The target is DEBR0S1_16380g1_1, from Brettanomyces.

Target sequence: MSGRQDLQTQYNTYQQQIQDLSEKLVQIDSDLHEHEVVVATLRNLPENRRCWRMVDSCLVEMSCKDAVAALSSAITGMKKSTKRMSDEVGKKREEFTQWKQKNNVRIVRAE

Starting minibinder: SEVEEVFALVDELQAVTKDPAAKRLLIRLRLLAEFLAVPDGDPNADGKRDLREIRRSLEEIRRQVQQ

Backbone model:
Amino acid sequence: MSGRQDLQTQYNTYQQQIQDLSEKLVQIDSDLHEHEVVVATLRNLPENRRCWRMVDSCLVEMSCKDAVAALSSAITGMKKSTKRMSDEVGKKREEFTQWKQKNNVRIVRAE
Amino acid sequence: SEVEEVFALVDELQAVTKDPAAKRLLIRLRLLAEFLAVPDGDPNADGKRDLREIRRSLEEIRRQVQQ
Repeated sequence: MSGRQDLQTQYNTYQQQIQDLSEKLVQIDSDLHEHEVVVATLRNLPENRRCWRMVDSCLVEMSCKDAVAALSSAITGMKKSTKRMSDEVGKKREEFTQWKQKNNVRIVRAE
Repeated sequence: SEVEEVFALVDELQAVTKDPAAKRLLIRLRLLAEFLAVPDGDPNADGKRDLREIRRSLEEIRRQVQQ
């Protein structure tokens, strides 16, 4: 009888963890998309065009080529983070599936 | 400065904009401003043109929100 509250708590914890990870993945994916759009825009500019970047309330001059390189590096990092987070979501969902199967067998047998 | 005004306008609009497409456009415009910002007084016509276009797009979103 006391095990039912423990199972319900675990169920809710799994659901919350999967929801939190999934929401973070959506946020990173949206940011990644917008970075890719901006990189594409900058690539249409002459490579030697002067660009500026706002860093701590200061404008730092760089070439458009350097700006593209900086954005491309950020995109690469975001893709790696997205992949790792997607794998974590999948792992957590598989854990939840196995947990549900194990405990559903016990619940069905209780009368 | 004009640059500061652009970032302030982005912050203001991000707080009140509900439309998902407009929210994504605001993310894009902030990124463009971060890389295309031009110091006040700099004679760079390309940078001033780009900042003007960003401001124009922000004002268009503002009109949609205020409607």

Every structure and binding outcome here comes from prediction, with nothing measured.

What is the call on L36->Y in the binder's second helix: keep, cut or indifferent? Indifferent; predicted binding is flat against the parent, the best design so far. Leucine grazes target L42, L45, R49, C51 and W52, while tyrosine rests against target R49. Neighboring binder F35 loses its backbone hydrogen bond to target W52, so gain and loss may cancel.

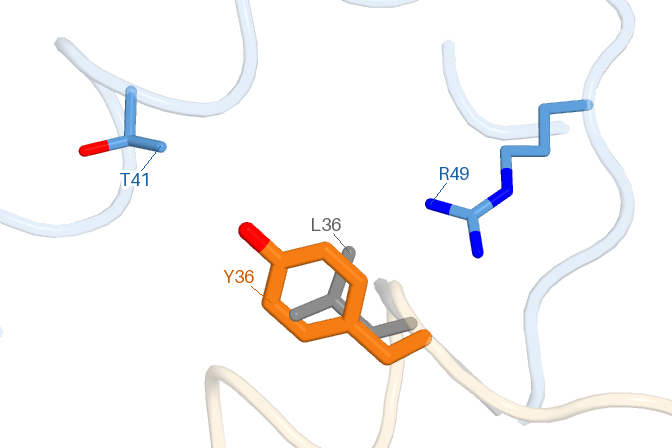
L36->Y near target T41 and R49, with the old binder overlaid on the new pose, the old side chain gray, the new orange and target residues blue. The close-ups each come from a single predicted structure, whose polar contacts are dashed; a bond that most other predictions lack is treated as absent in the text.

Does the binder's E34->D mutant hold the target more tightly or more loosely than the parent? Neither; it is predicted to bind about as well. This second-helix glutamate shares a backbone-to-backbone hydrogen bond with target M54, whereas the shorter aspartate only brushes target W52, R53 and M54. The contacts do not explain why that loss is tolerated.

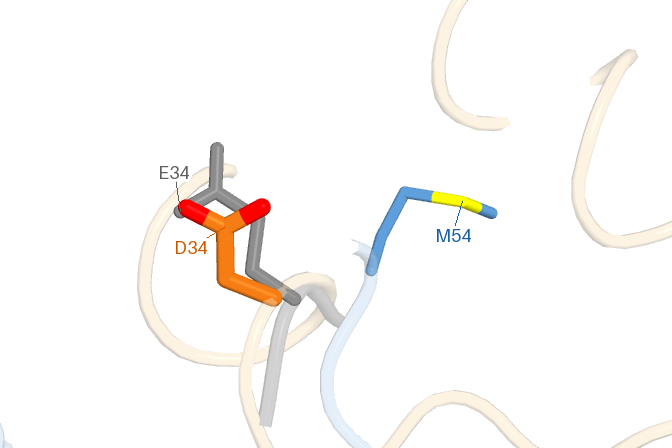
E34->D beside target M54.

What happens to binding with D42->F, in the loop after the binder's second helix? Predicted binding stays put. A salt bridge to target R50 gives way to ring packing against target W52, so either one contact replaces the other or neither matters much.

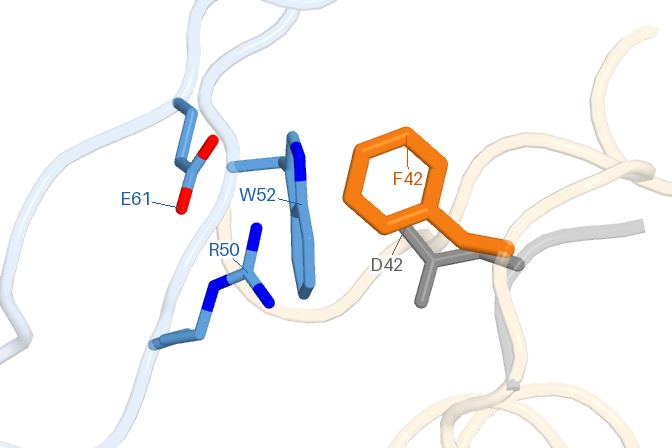
D42->F with target R50, W52 and E61.

What does F35->D, in the binder's second helix, do to the interaction? It loosens it in the model. Phenylalanine lies against target L42, A67 and L71 and hydrogen-bonds backbone to backbone with target W52; the mutant cannot be placed with confidence. A small charged group is probably a poor match for this hydrophobic patch.

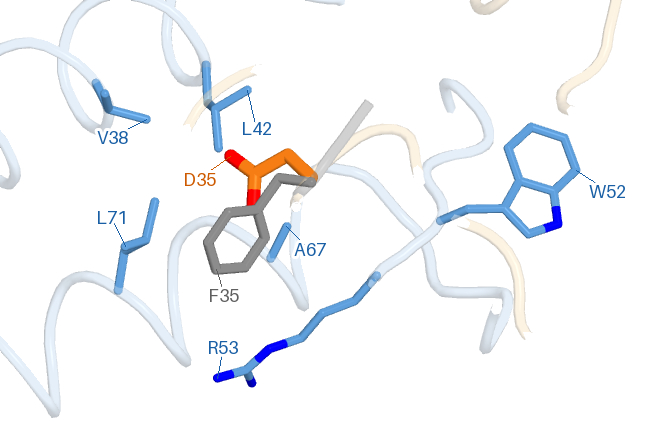
F35->D overlaid on the parent's pose, with target V38, L42, W52, R53, A67 and L71.

Keep or toss the binder's D42->G? Either; predicted binding is unaffected. The salt bridge to target R50 disappears, and glycine makes no lasting contact in its place. Together with the phenylalanine result, this suggests the bridge is dispensable.

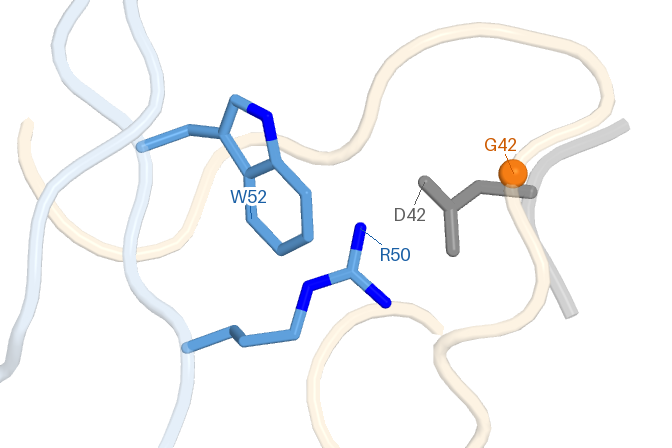
D42->G near target R50 and W52.

Can R28->A, in the binder's second helix, be regarded as beneficial? No, it is predicted to be detrimental. Arginine pairs with target E34 and leans on target V37, and with alanine the complex has no reliable pose. A methyl group offers neither charge nor reach, and either could be what is missed.

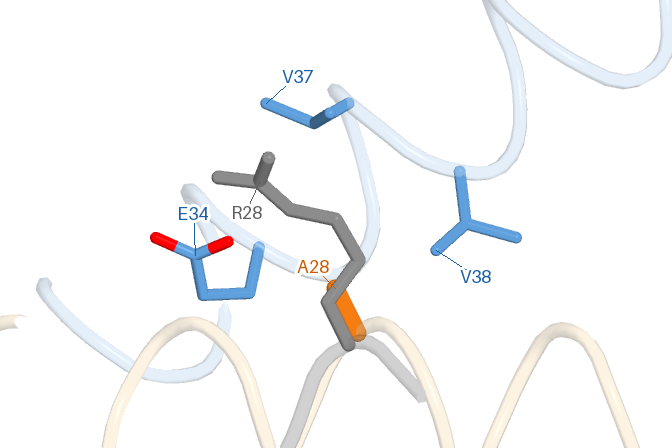
R28->A with target E34, V37 and V38.

What is the call on A37->L, at the start of the binder's loop? Indifferent; computed binding is flat. Alanine skims target W52 and L59, and leucine skims only W52. The extra bulk apparently finds nothing to fill.

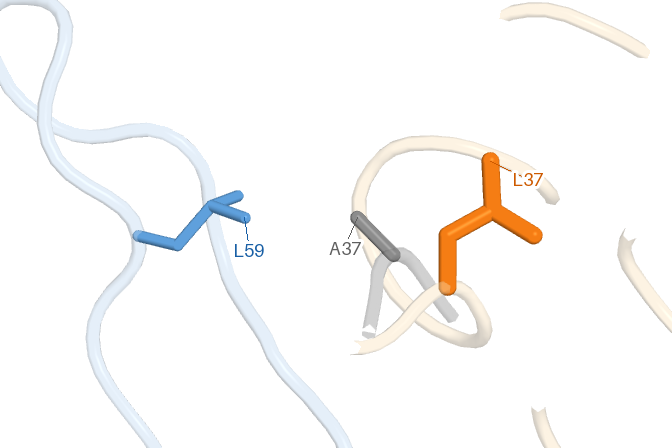
A37->L near target L59.

Does the binder's V38->L mutant bind more tightly or more loosely? Neither; the prediction is about level with the parent. This loop valine only grazes target W52 and L59, while the longer leucine settles against W52. Added contact with the tryptophan seems insufficient by itself.

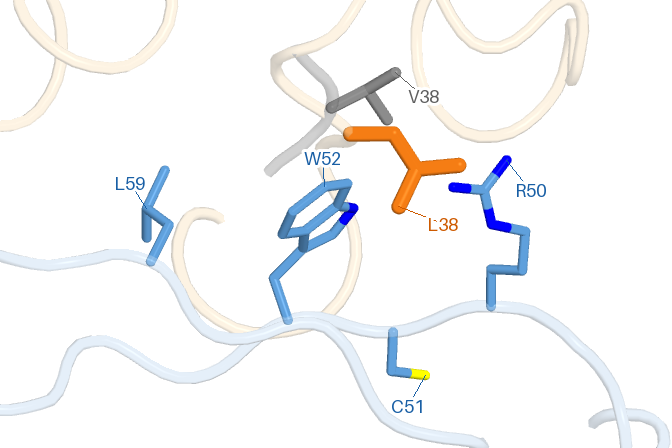
V38->L with target R50, C51, W52 and L59.

What happens if the binder's loop takes A37->G? Predicted binding increases greatly, and this mutant becomes the parent. Glycine, like alanine, hardly touches target W52, and the notable changes lie elsewhere. Binder E34 now nestles against target M54 and gains a hydrogen bond to its backbone, while binder P39 leaves target L59. Glycine allows backbone angles that are unfavorable for alanine and leucine, which may let the end of the helix seat better.

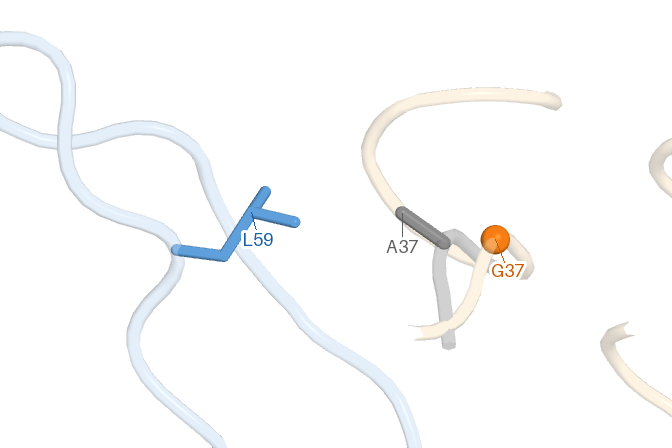
A37->G near target L59.

What does the binder's F35->W do to the interaction? It loosens it, by prediction. Tryptophan retains the backbone bond to target W52 and the packing on R53, A67 and L71, and trades target L42 for M62 and A70. Binder P39 and N44 gain contacts with target L59 and W52, respectively, but binder V3 leaves L59, and binder E34 loses both its contact with target R53 and its hydrogen bond to M54. The larger ring may nudge the helix out of place.

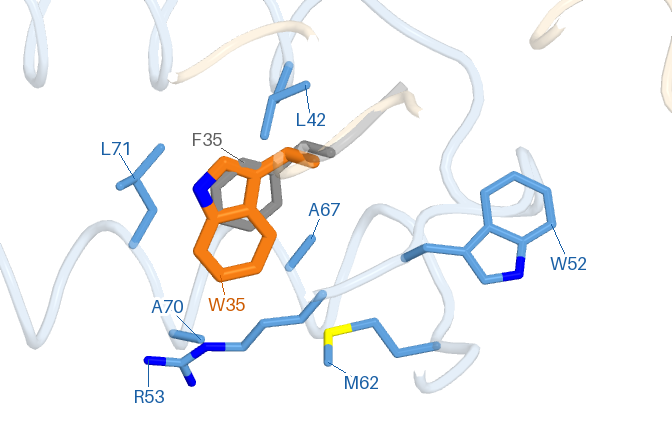
F35->W among target L42, W52, R53, M62, A67, A70 and L71.

Keep or toss L31->V, in the binder's second helix? Toss; modelled binding worsens. Both side chains touch target H35 and V38, and the binder's loop even gains contacts with target W52 and L59. However, binder E34 loses its packing on target R53 and M54, along with the hydrogen bond to M54. Valine, shorter and less suited to helices, may alter how this helix sits.

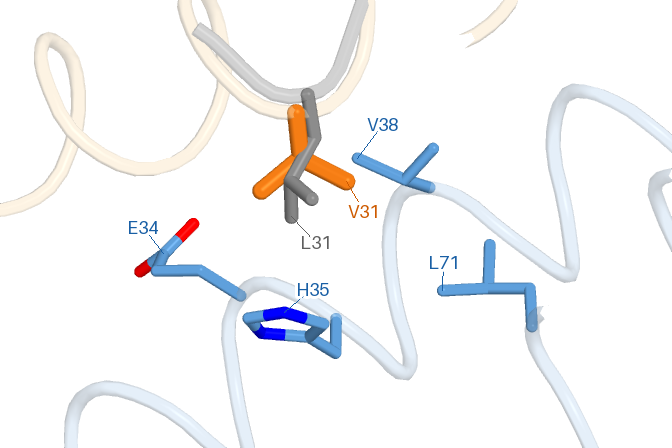
L31->V with target E34, H35, V38 and L71.

Can E4->Q, in the binder's first helix, be regarded as beneficial? No, it is predicted to be inconsequential. Both residues merely brush target S57, so the charge seems to matter little at this edge of the interface.

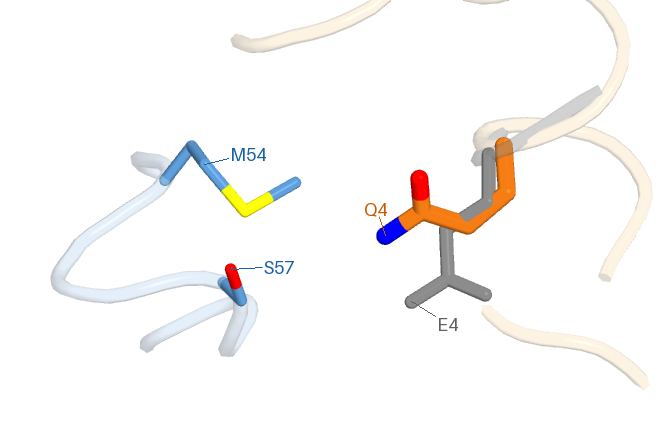
E4->Q near target M54 and S57.

What is the call on P39->Q in the binder's loop? Indifferent; predicted binding is flat. Proline rests on target W52, and glutamine reaches both W52 and L59, while binder V38 slips off W52. The contacts appear to be redistributed with no net gain.

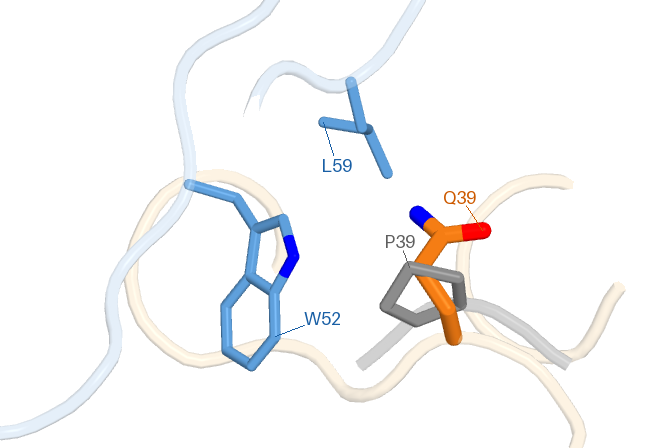
P39->Q with target W52 and L59.

Does the binder's P43->D mutant bind more tightly or more loosely? More tightly, in the prediction, so it becomes the parent and carries A37->G along. Neither residue at this loop position makes sustained contact with the target, but binder P39 regains target L59. The benefit is presumably indirect, perhaps through a change in the loop's shape.

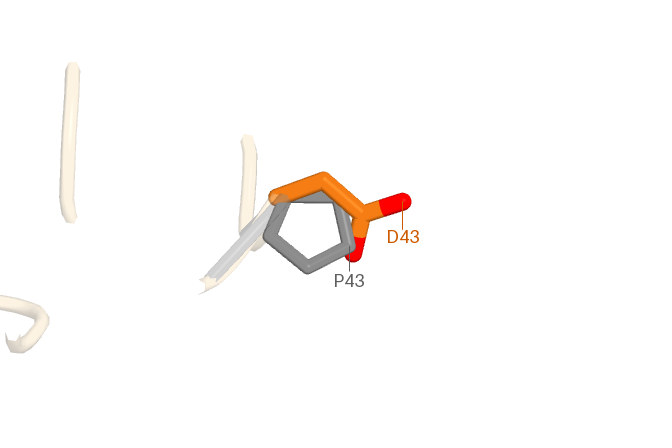
P43->D, with no target residue close enough to draw.

What happens when the binder's L31->V is tried on this parent? Predicted binding decreases. Valine keeps target H35 and V38 and adds L71, and binder V3 picks up target M54. Yet binder E34 again loses its hold on target R53 and M54, hydrogen bond included. The repeat supports the idea that leucine helps position the residue one helical turn along.

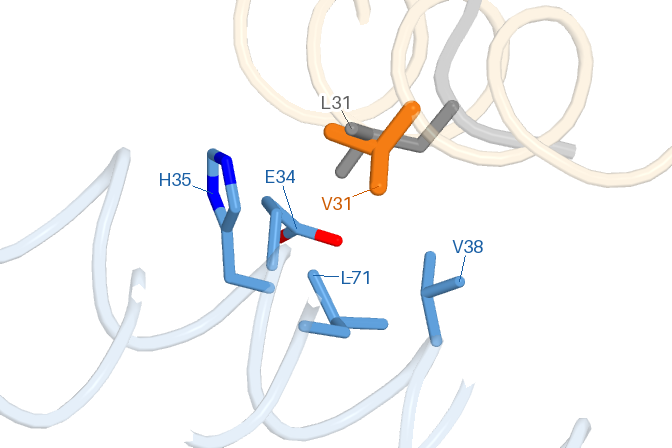
L31->V on the later parent, with target E34, H35, V38 and L71.

What does F7->L, in the binder's first helix, do to the interaction? The model says it loosens it. Leucine still meets target M54, as does binder V3 now, but binder E34 loses target R53 and the hydrogen bond to M54, and binder F35 loses target L42. Aromatic rings pair well with methionine, and the smaller leucine may brace the interface less well.

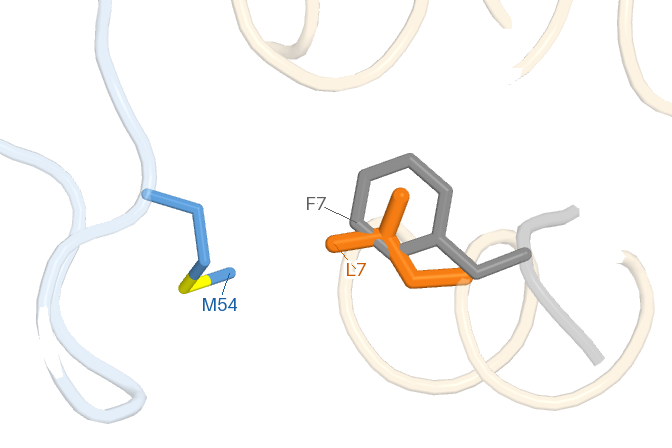
F7->L beside target M54.

Keep or toss the binder's V38->P? Keep; predicted binding improves, and this mutant becomes the parent. Valine and proline both lie against target W52, so the contacts alone do not account for the gain. Proline restricts the backbone and may hold the loop in a shape that suits the target.

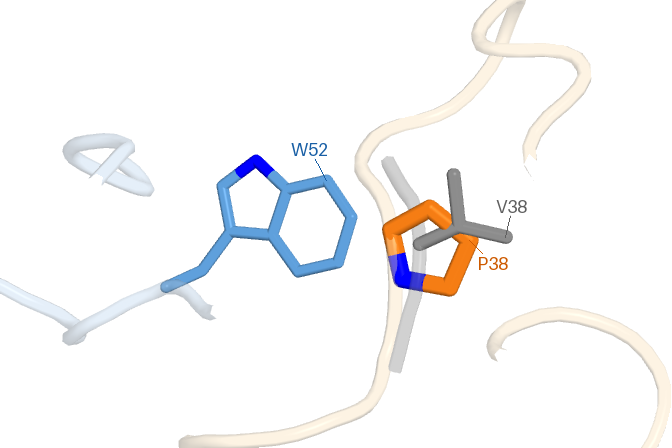
V38->P beside target W52.

The best design overall carries A37->G/V38->P/P43->D. It is predicted to bind far better than the starting design, with a confidently modelled interface.

Final sequence: SEVEEVFALVDELQAVTKDPAAKRLLIRLRLLAEFLGPPDGDDNADGKRDLREIRRSLEEIRRQVQQ

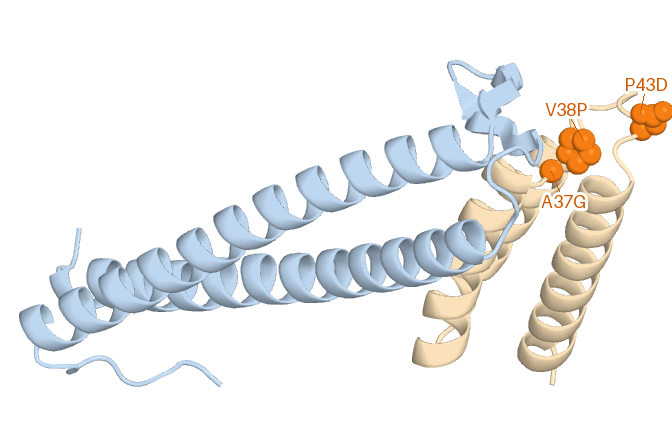
The final complex, with the target pale blue, the binder pale orange and side chains changed from the start as orange spheres.

For this target, the predictions favor a second helix anchored by well-fitted side chains. Binder position 35 prefers phenylalanine against target L42, A67 and L71, position 31 prefers leucine against target H35 and V38, and position 28 prefers a long, positive arginine facing target E34. From the first helix, phenylalanine at 7 suits target M54. The hydrogen bond from binder E34 to the M54 backbone appears with the largest predicted gain and vanishes in several weaker mutants, although aspartate is tolerated there in the starting design.

In the binder's loop, the predictions favor glycine at 37, proline at 38 against target W52, and aspartate at 43, probably for the shape they give the backbone. Binder positions 4, 36, 39 and 42 tolerate the swaps tried. The predictions argue against aspartate or tryptophan at 35, against shrinking the side chains at 7, 28 or 31, and against counting on extra bulk around target W52 to tighten binding.